# Mutating a nanobody against a Rhodococcus A/B barrel protein

The starting design was a nanobody (VHH) modelled against a stress-response A/B barrel domain-containing protein from Rhodococcus, which it met with all three CDR loops and part of its framework.

Target sequence: MSDHPTITLPPSAVVHSVTISWKDGVGPDHGVRVAAALNSYAVTVPGLLFYHAGPDLGLRENTADFGIVALFDNRDNYVTYARDAQHQAIIAELVAPNARERISAQAAFSGSLPLSPSTPVNT

Starting nanobody: QLQLVESGGGLVQAGGSMRLSCAASGSISYYFMGWHRQAPGKQRELVAAILGGDTSYDDSVKGRFTISRDNTKNTVYLQMNSLKVEDTAVYYCARIFLTQPELNYWGQGTQVTVSS

Numbering is sequential along each chain, with no antibody scheme. The structures and outcomes alike were computed predictions, and none came from an assay.

The nanobody's CDR3 lay along the target from V43 to Y51, mixing hydrophobic packing with hydrogen bonds to the backbone. CDR1 covered target P46 and G47, and its F32 reached a hydrophobic patch formed by target I7, L49 and L115. CDR2 sat against target T6 to P10, while framework residues Q43, R44, L46 and W106 met the target's tail between L115 and T119.

Each mutant carried one new mutation on the running best and was compared with it.

## 1. Y57K

Y57K in CDR2 made predicted binding far weaker. The tyrosine had only grazed target P5, yet the lysine mutant could not be placed on the target with confidence. Such a slight contact did not explain the drop, though the added positive charge may have been unwelcome. The starting design remained the running best.

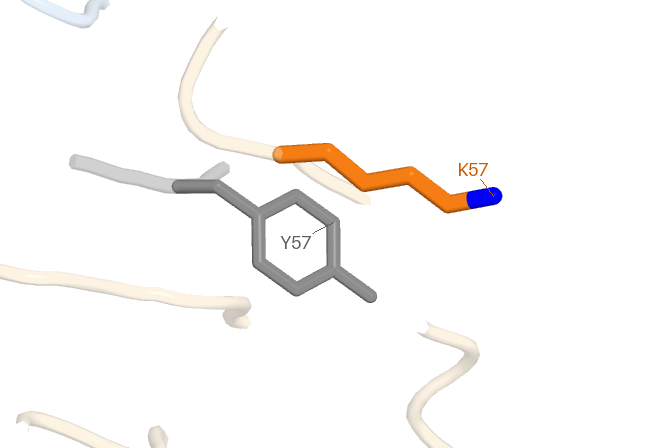
Y57K is shown with the old side chain in gray and the new one in orange; target residues, blue in these close-ups, are too distant to be drawn here. These views use one predicted model apiece and draw its polar contacts as dashes; the text counts only contacts that most of the models share.

## 2. R95Y

With R95Y in CDR3, predicted binding was much weaker, and arginine stayed. It had hydrogen-bonded to the backbone of target V43, V45 and L48, whereas the mutant had no reliable pose. Arginine can donate to several backbone carbonyls at once, a job that a single tyrosine hydroxyl probably could not take over.

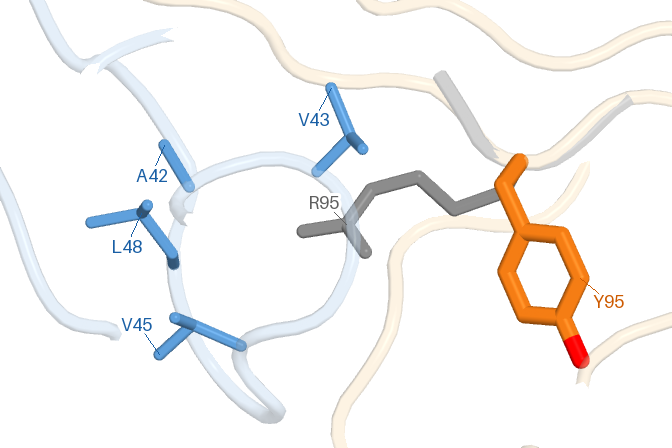
R95Y is laid onto the earlier design's pose, beside target A42, V43, V45 and L48.

## 3. T99F

The CDR3 mutation T99F strengthened predicted binding and became the running best. Threonine had scarcely reached target F50, while phenylalanine packed against target P114. Aromatic rings sit well against proline, and the longer hydrophobic side chain likely made better use of this surface. Elsewhere, binder D54 gained a hydrogen bond to target T8, and binder F97 lost its packing with target L49.

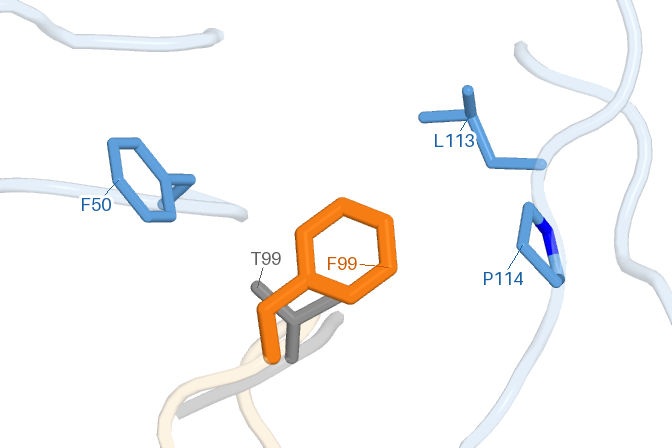
T99F is shown with target F50, L113 and P114.

## 4. Y31H

Y31H in CDR1 left predicted binding about the same and was not kept. Tyrosine had rested against target P46, whereas histidine only brushed target V45 and P46. Binder F97 also came away from target L48. Apparently a smaller ring with looser packing was enough here.

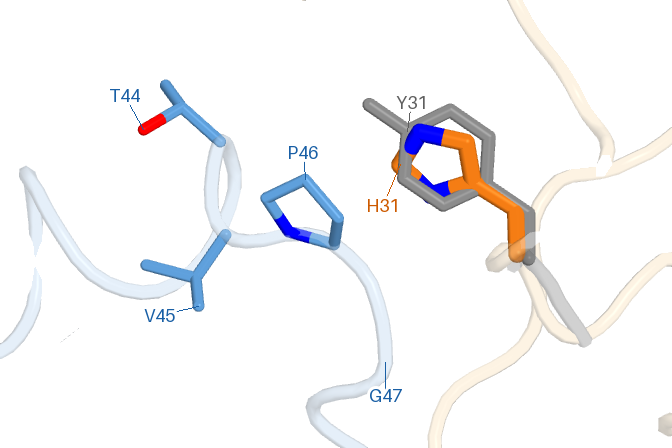
Y31H appears beside target T44, V45, P46 and G47.

## 5. T55I

After T55I in CDR2, predicted binding was essentially unchanged, so threonine stayed. Both side chains made only marginal contact with target I7, and the extra hydrophobic surface found nothing new to cover. Binder L51 lost its packing with target P10, and binder D54 lost a hydrogen bond to target T8, with little net effect.

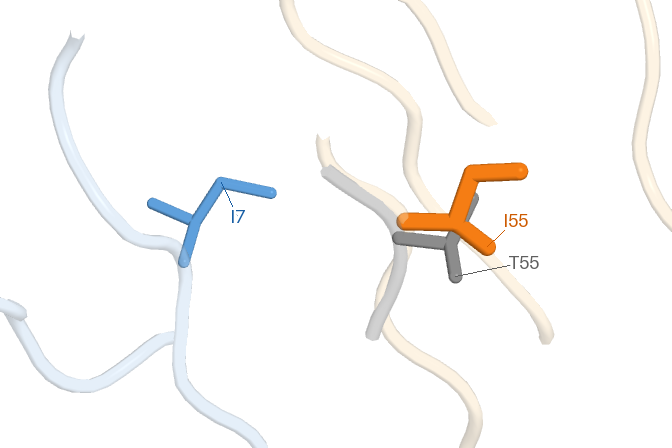
T55I is drawn next to target I7.

## 6. A49M

A49M in CDR2 weakened predicted binding sharply and was dropped. Alanine had sat just within reach of target I7 and L115, and with methionine no trustworthy complex emerged. Those neighbours would suit methionine chemically, so the likelier problem was a lack of room.

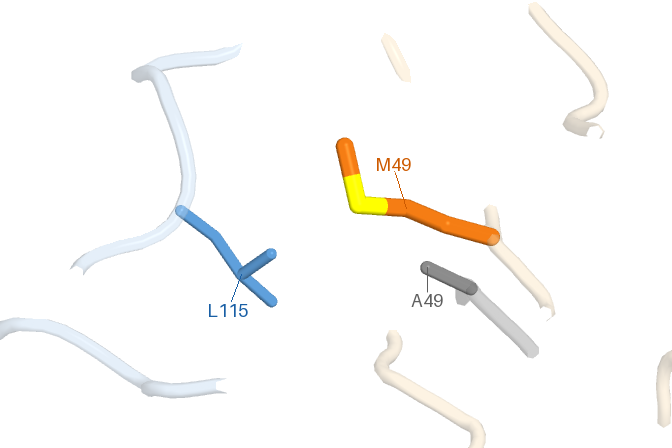
A49M is shown with target L115.

## 7. Y57S

Y57S made little difference to predicted binding, and the running best kept its tyrosine. Serine skimmed target P5 much as the ring had. This suggested that the earlier Y57K result came from introducing lysine, since the aromatic ring itself was dispensable.

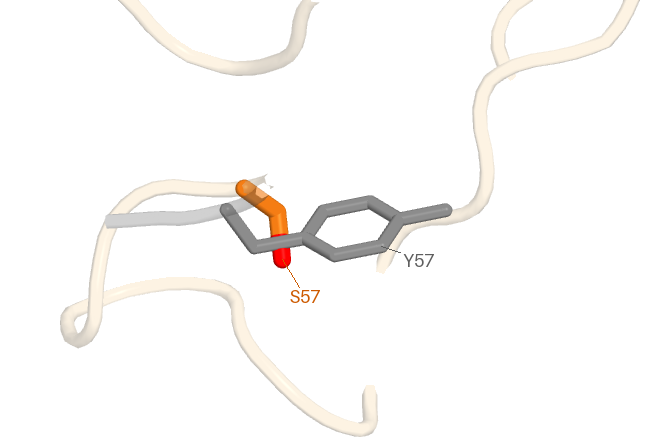
Y57S is shown with no target residue near enough to be drawn.

## 8. A49F

For A49F, predicted binding was far weaker, and alanine was retained. Its light contacts with target I7 and L115 gave way to a complex too uncertain to interpret. Both a flexible large side chain and a rigid one had now fared badly, which pointed to a tight space at this position.

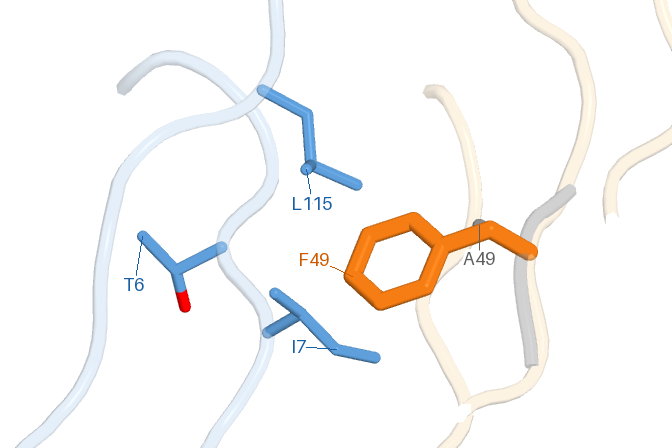
A49F is overlaid on the earlier design's pose, with target T6, I7 and L115.

## 9. F99V

F99V in CDR3 gave much weaker predicted binding, so phenylalanine stayed. The ring had packed against target P114, and the valine mutant had no dependable placement. Valine may have been too short to reach that surface. Length alone did not explain the size of the effect, however, because the starting design had docked with a similarly shaped threonine there.

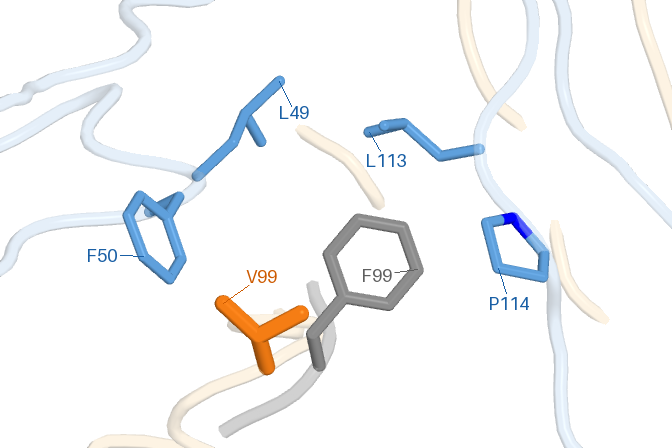
F99V appears with target L49, F50, L113 and P114.

## 10. Y30S

With Y30S in CDR1, predicted binding was stronger, and the mutation joined T99F in the running best. Tyrosine had packed against target P46 and N77 while its backbone hydrogen-bonded to that of target G47. Serine kept the interactions with P46 and G47 and gave up the packing with N77.

The useful contacts evidently needed no large ring, and a small polar residue may have fitted this loop more comfortably. CDR3 contacts changed too, as binder F99 gained target L113 and binder F97 lost target L48, so the benefit may not have been purely local.

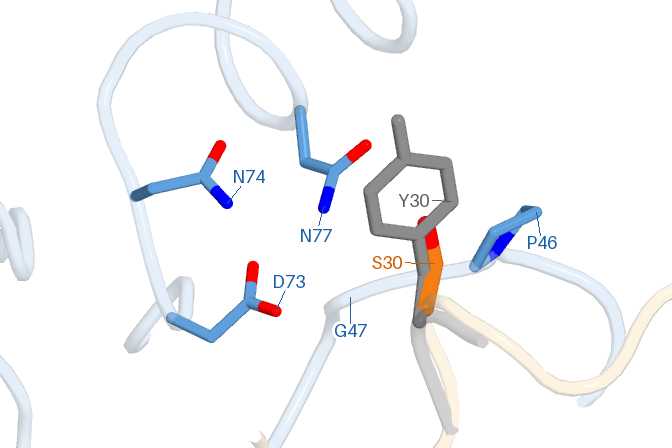
Y30S is shown among target P46, G47, D73, N74 and N77.

## 11. F99L

F99L produced no appreciable change in predicted binding and was not carried forward. In the running best, phenylalanine had packed against target F50 and L113. Leucine only grazed target P114, but binder F97 regained target L48, perhaps offsetting the loss. Taken with threonine and valine, this suggested that the position preferred a longer hydrophobic side chain, which did not have to be aromatic.

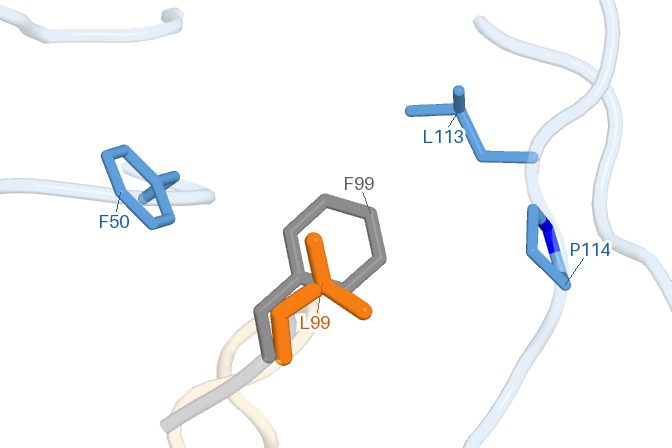
F99L is drawn with target F50, L113 and P114.

## 12. S56G

The CDR2 mutation S56G left predicted binding far weaker, and serine was kept. Its hydrogen bond to the backbone of target T6 disappeared, leaving glycine in faint contact with target T6, I7 and L115. Binder L46, F99 and P101 also lost their packing with target P117, L113 and T119, respectively, although binder L98 picked up L113.

Glycine removes the hydroxyl and makes the backbone more flexible. Either change could have loosened CDR2 and altered how the rest of the nanobody sat.

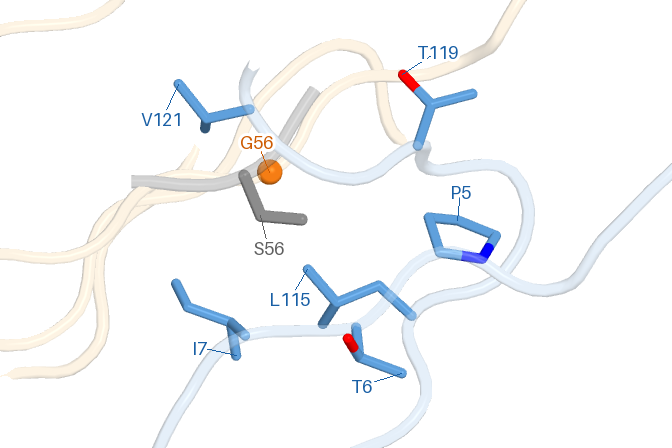
S56G is shown with target P5, T6, I7, L115, T119 and V121.

## 13. L51T

L51T in CDR2 weakened predicted binding and was set aside. Leucine had packed against target I7 and L49, both of which threonine hardly reached. A shorter, more polar residue probably covered this hydrophobic patch less well. In addition, binder R95 lost its hydrogen bond to the backbone of target V43, and binder F99 lost its packing with target L113.

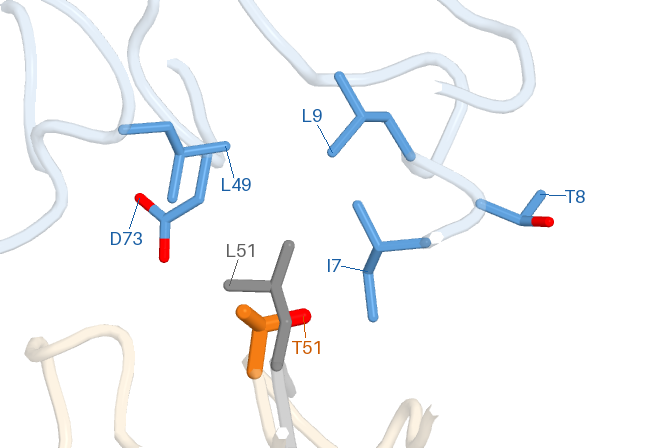
L51T appears beside target I7, T8, L9, L49 and D73.

## 14. L98Y

With L98Y in CDR3, predicted binding was weaker, so the running best stood. Leucine had packed against target L49 and shared a backbone hydrogen bond with it. Tyrosine kept that bond but packed against target L113, P114 and L115 instead, adding a hydrogen bond to the P114 backbone. Binder F97 gained target L48, while binder F99 lost target L113.

The added contacts did not pay off. One possibility is that accommodating the polar hydroxyl drew the ring toward the target's tail and away from L49.

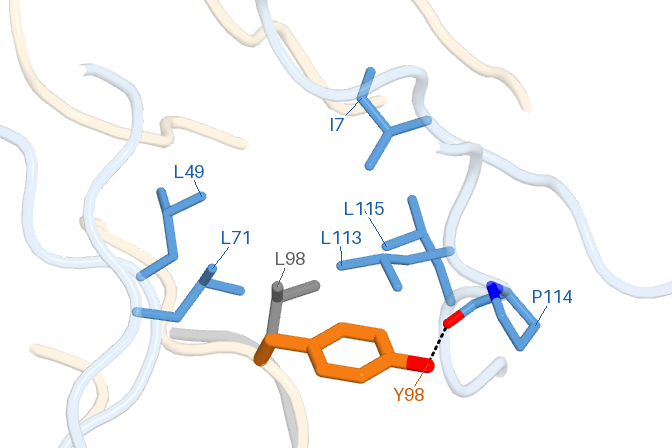
L98Y is shown with target I7, L49, L71, L113, P114 and L115.

## 15. Y31L

Y31L in CDR1 resulted in weaker predicted binding, and tyrosine stayed. Both residues packed against target P46, and binder F97 even gained target L48, so the contacts did not account for the result. Since histidine had been tolerated, a flat ring may have suited the proline better than a branched aliphatic chain.

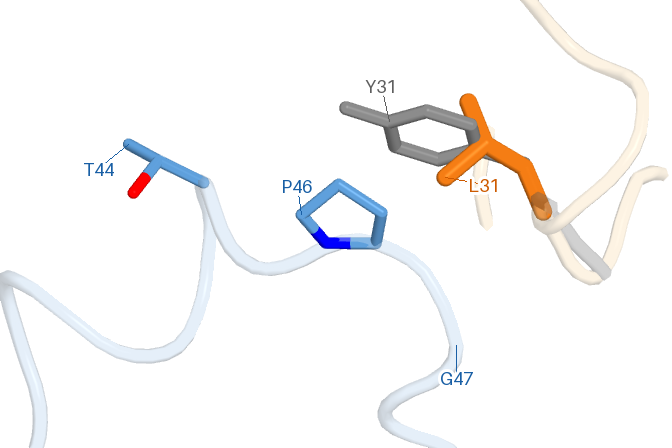
Y31L is drawn beside target T44, P46 and G47.

## 16. L98F

L98F made predicted binding stronger and entered the running best alongside Y30S and T99F. Phenylalanine preserved both the packing and the backbone hydrogen bond with target L49, while also reaching target I7, L9 and L113. Binder A49, S56 and P101 gained packing with target L115, I7 and S116, respectively.

The comparison with L98Y was instructive, because the two rings differ by only a hydroxyl. Without it, the ring could apparently settle among the target's aliphatic side chains and fill more of the space than leucine had.

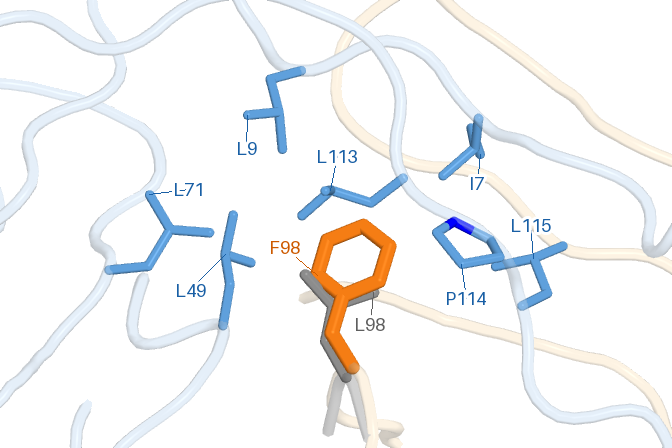
L98F is shown among target I7, L9, L49, L71, L113, P114 and L115.

## 17. F97R

F97R in CDR3 left predicted binding roughly level and was not adopted. Like phenylalanine, arginine packed against target V43, L48 and L49, and it added hydrogen bonds to the backbone of target A42, V43 and L48. However, binder R95 lost its bonds to target V45 and L48, and binder L103 lost its packing with target V43. The two arginines may have competed for one stretch of backbone, cancelling the gain.

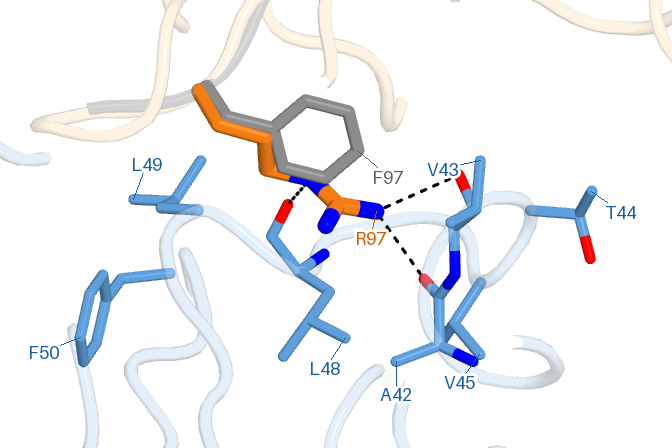
F97R appears with target A42, V43, T44, V45, L48, L49 and F50.

## The final design and what the target wanted

The best design overall was mutant 16, carrying Y30S, L98F and T99F. Its predicted binding was far stronger than that of the start, and its interface was modelled with confidence.

Final nanobody: QLQLVESGGGLVQAGGSMRLSCAASGSISSYFMGWHRQAPGKQRELVAAILGGDTSYDDSVKGRFTISRDNTKNTVYLQMNSLKVEDTAVYYCARIFFFQPELNYWGQGTQVTVSS

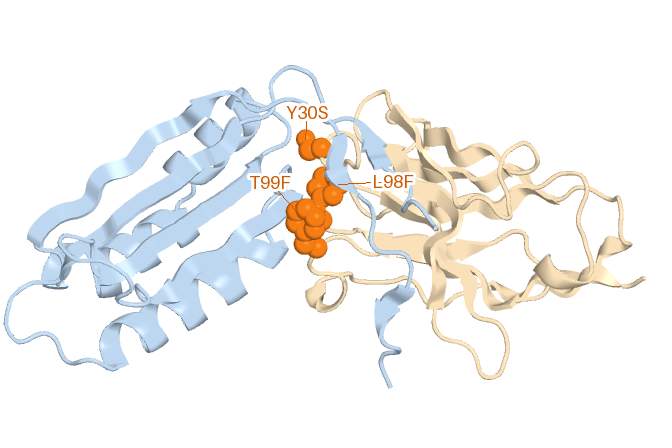
The whole final complex is shown with the target in pale blue, the binder in pale orange, and the side chains changed by Y30S, L98F and T99F as orange spheres.

The predictions favored hydrophobic coverage of target I7, L9, L49 and L113. Phenylalanine did best at binder position 98, and leucine outperformed threonine at 51. Binder position 99, beside target F50 and P114, preferred phenylalanine or leucine to shorter side chains. Binder F32 and the framework contacts with the target's tail were also part of the final interface, but were never varied.

Around that core, the predictions favored hydrogen bonds to the target's backbone, supplied by binder R95 and S56. Near target P46, they preferred a small serine at binder position 30 and a ring at 31. There was more freedom at binder positions 55, 57 and 97, which tolerated isoleucine, serine and arginine, respectively.

The binder changes to avoid, by these predictions, were above all bulk at 49, glycine at 56, lysine at 57, tyrosine at 95 and valine at 99. Leucine at 31, threonine at 51 and a hydroxyl on the ring at 98 carried smaller but clear costs.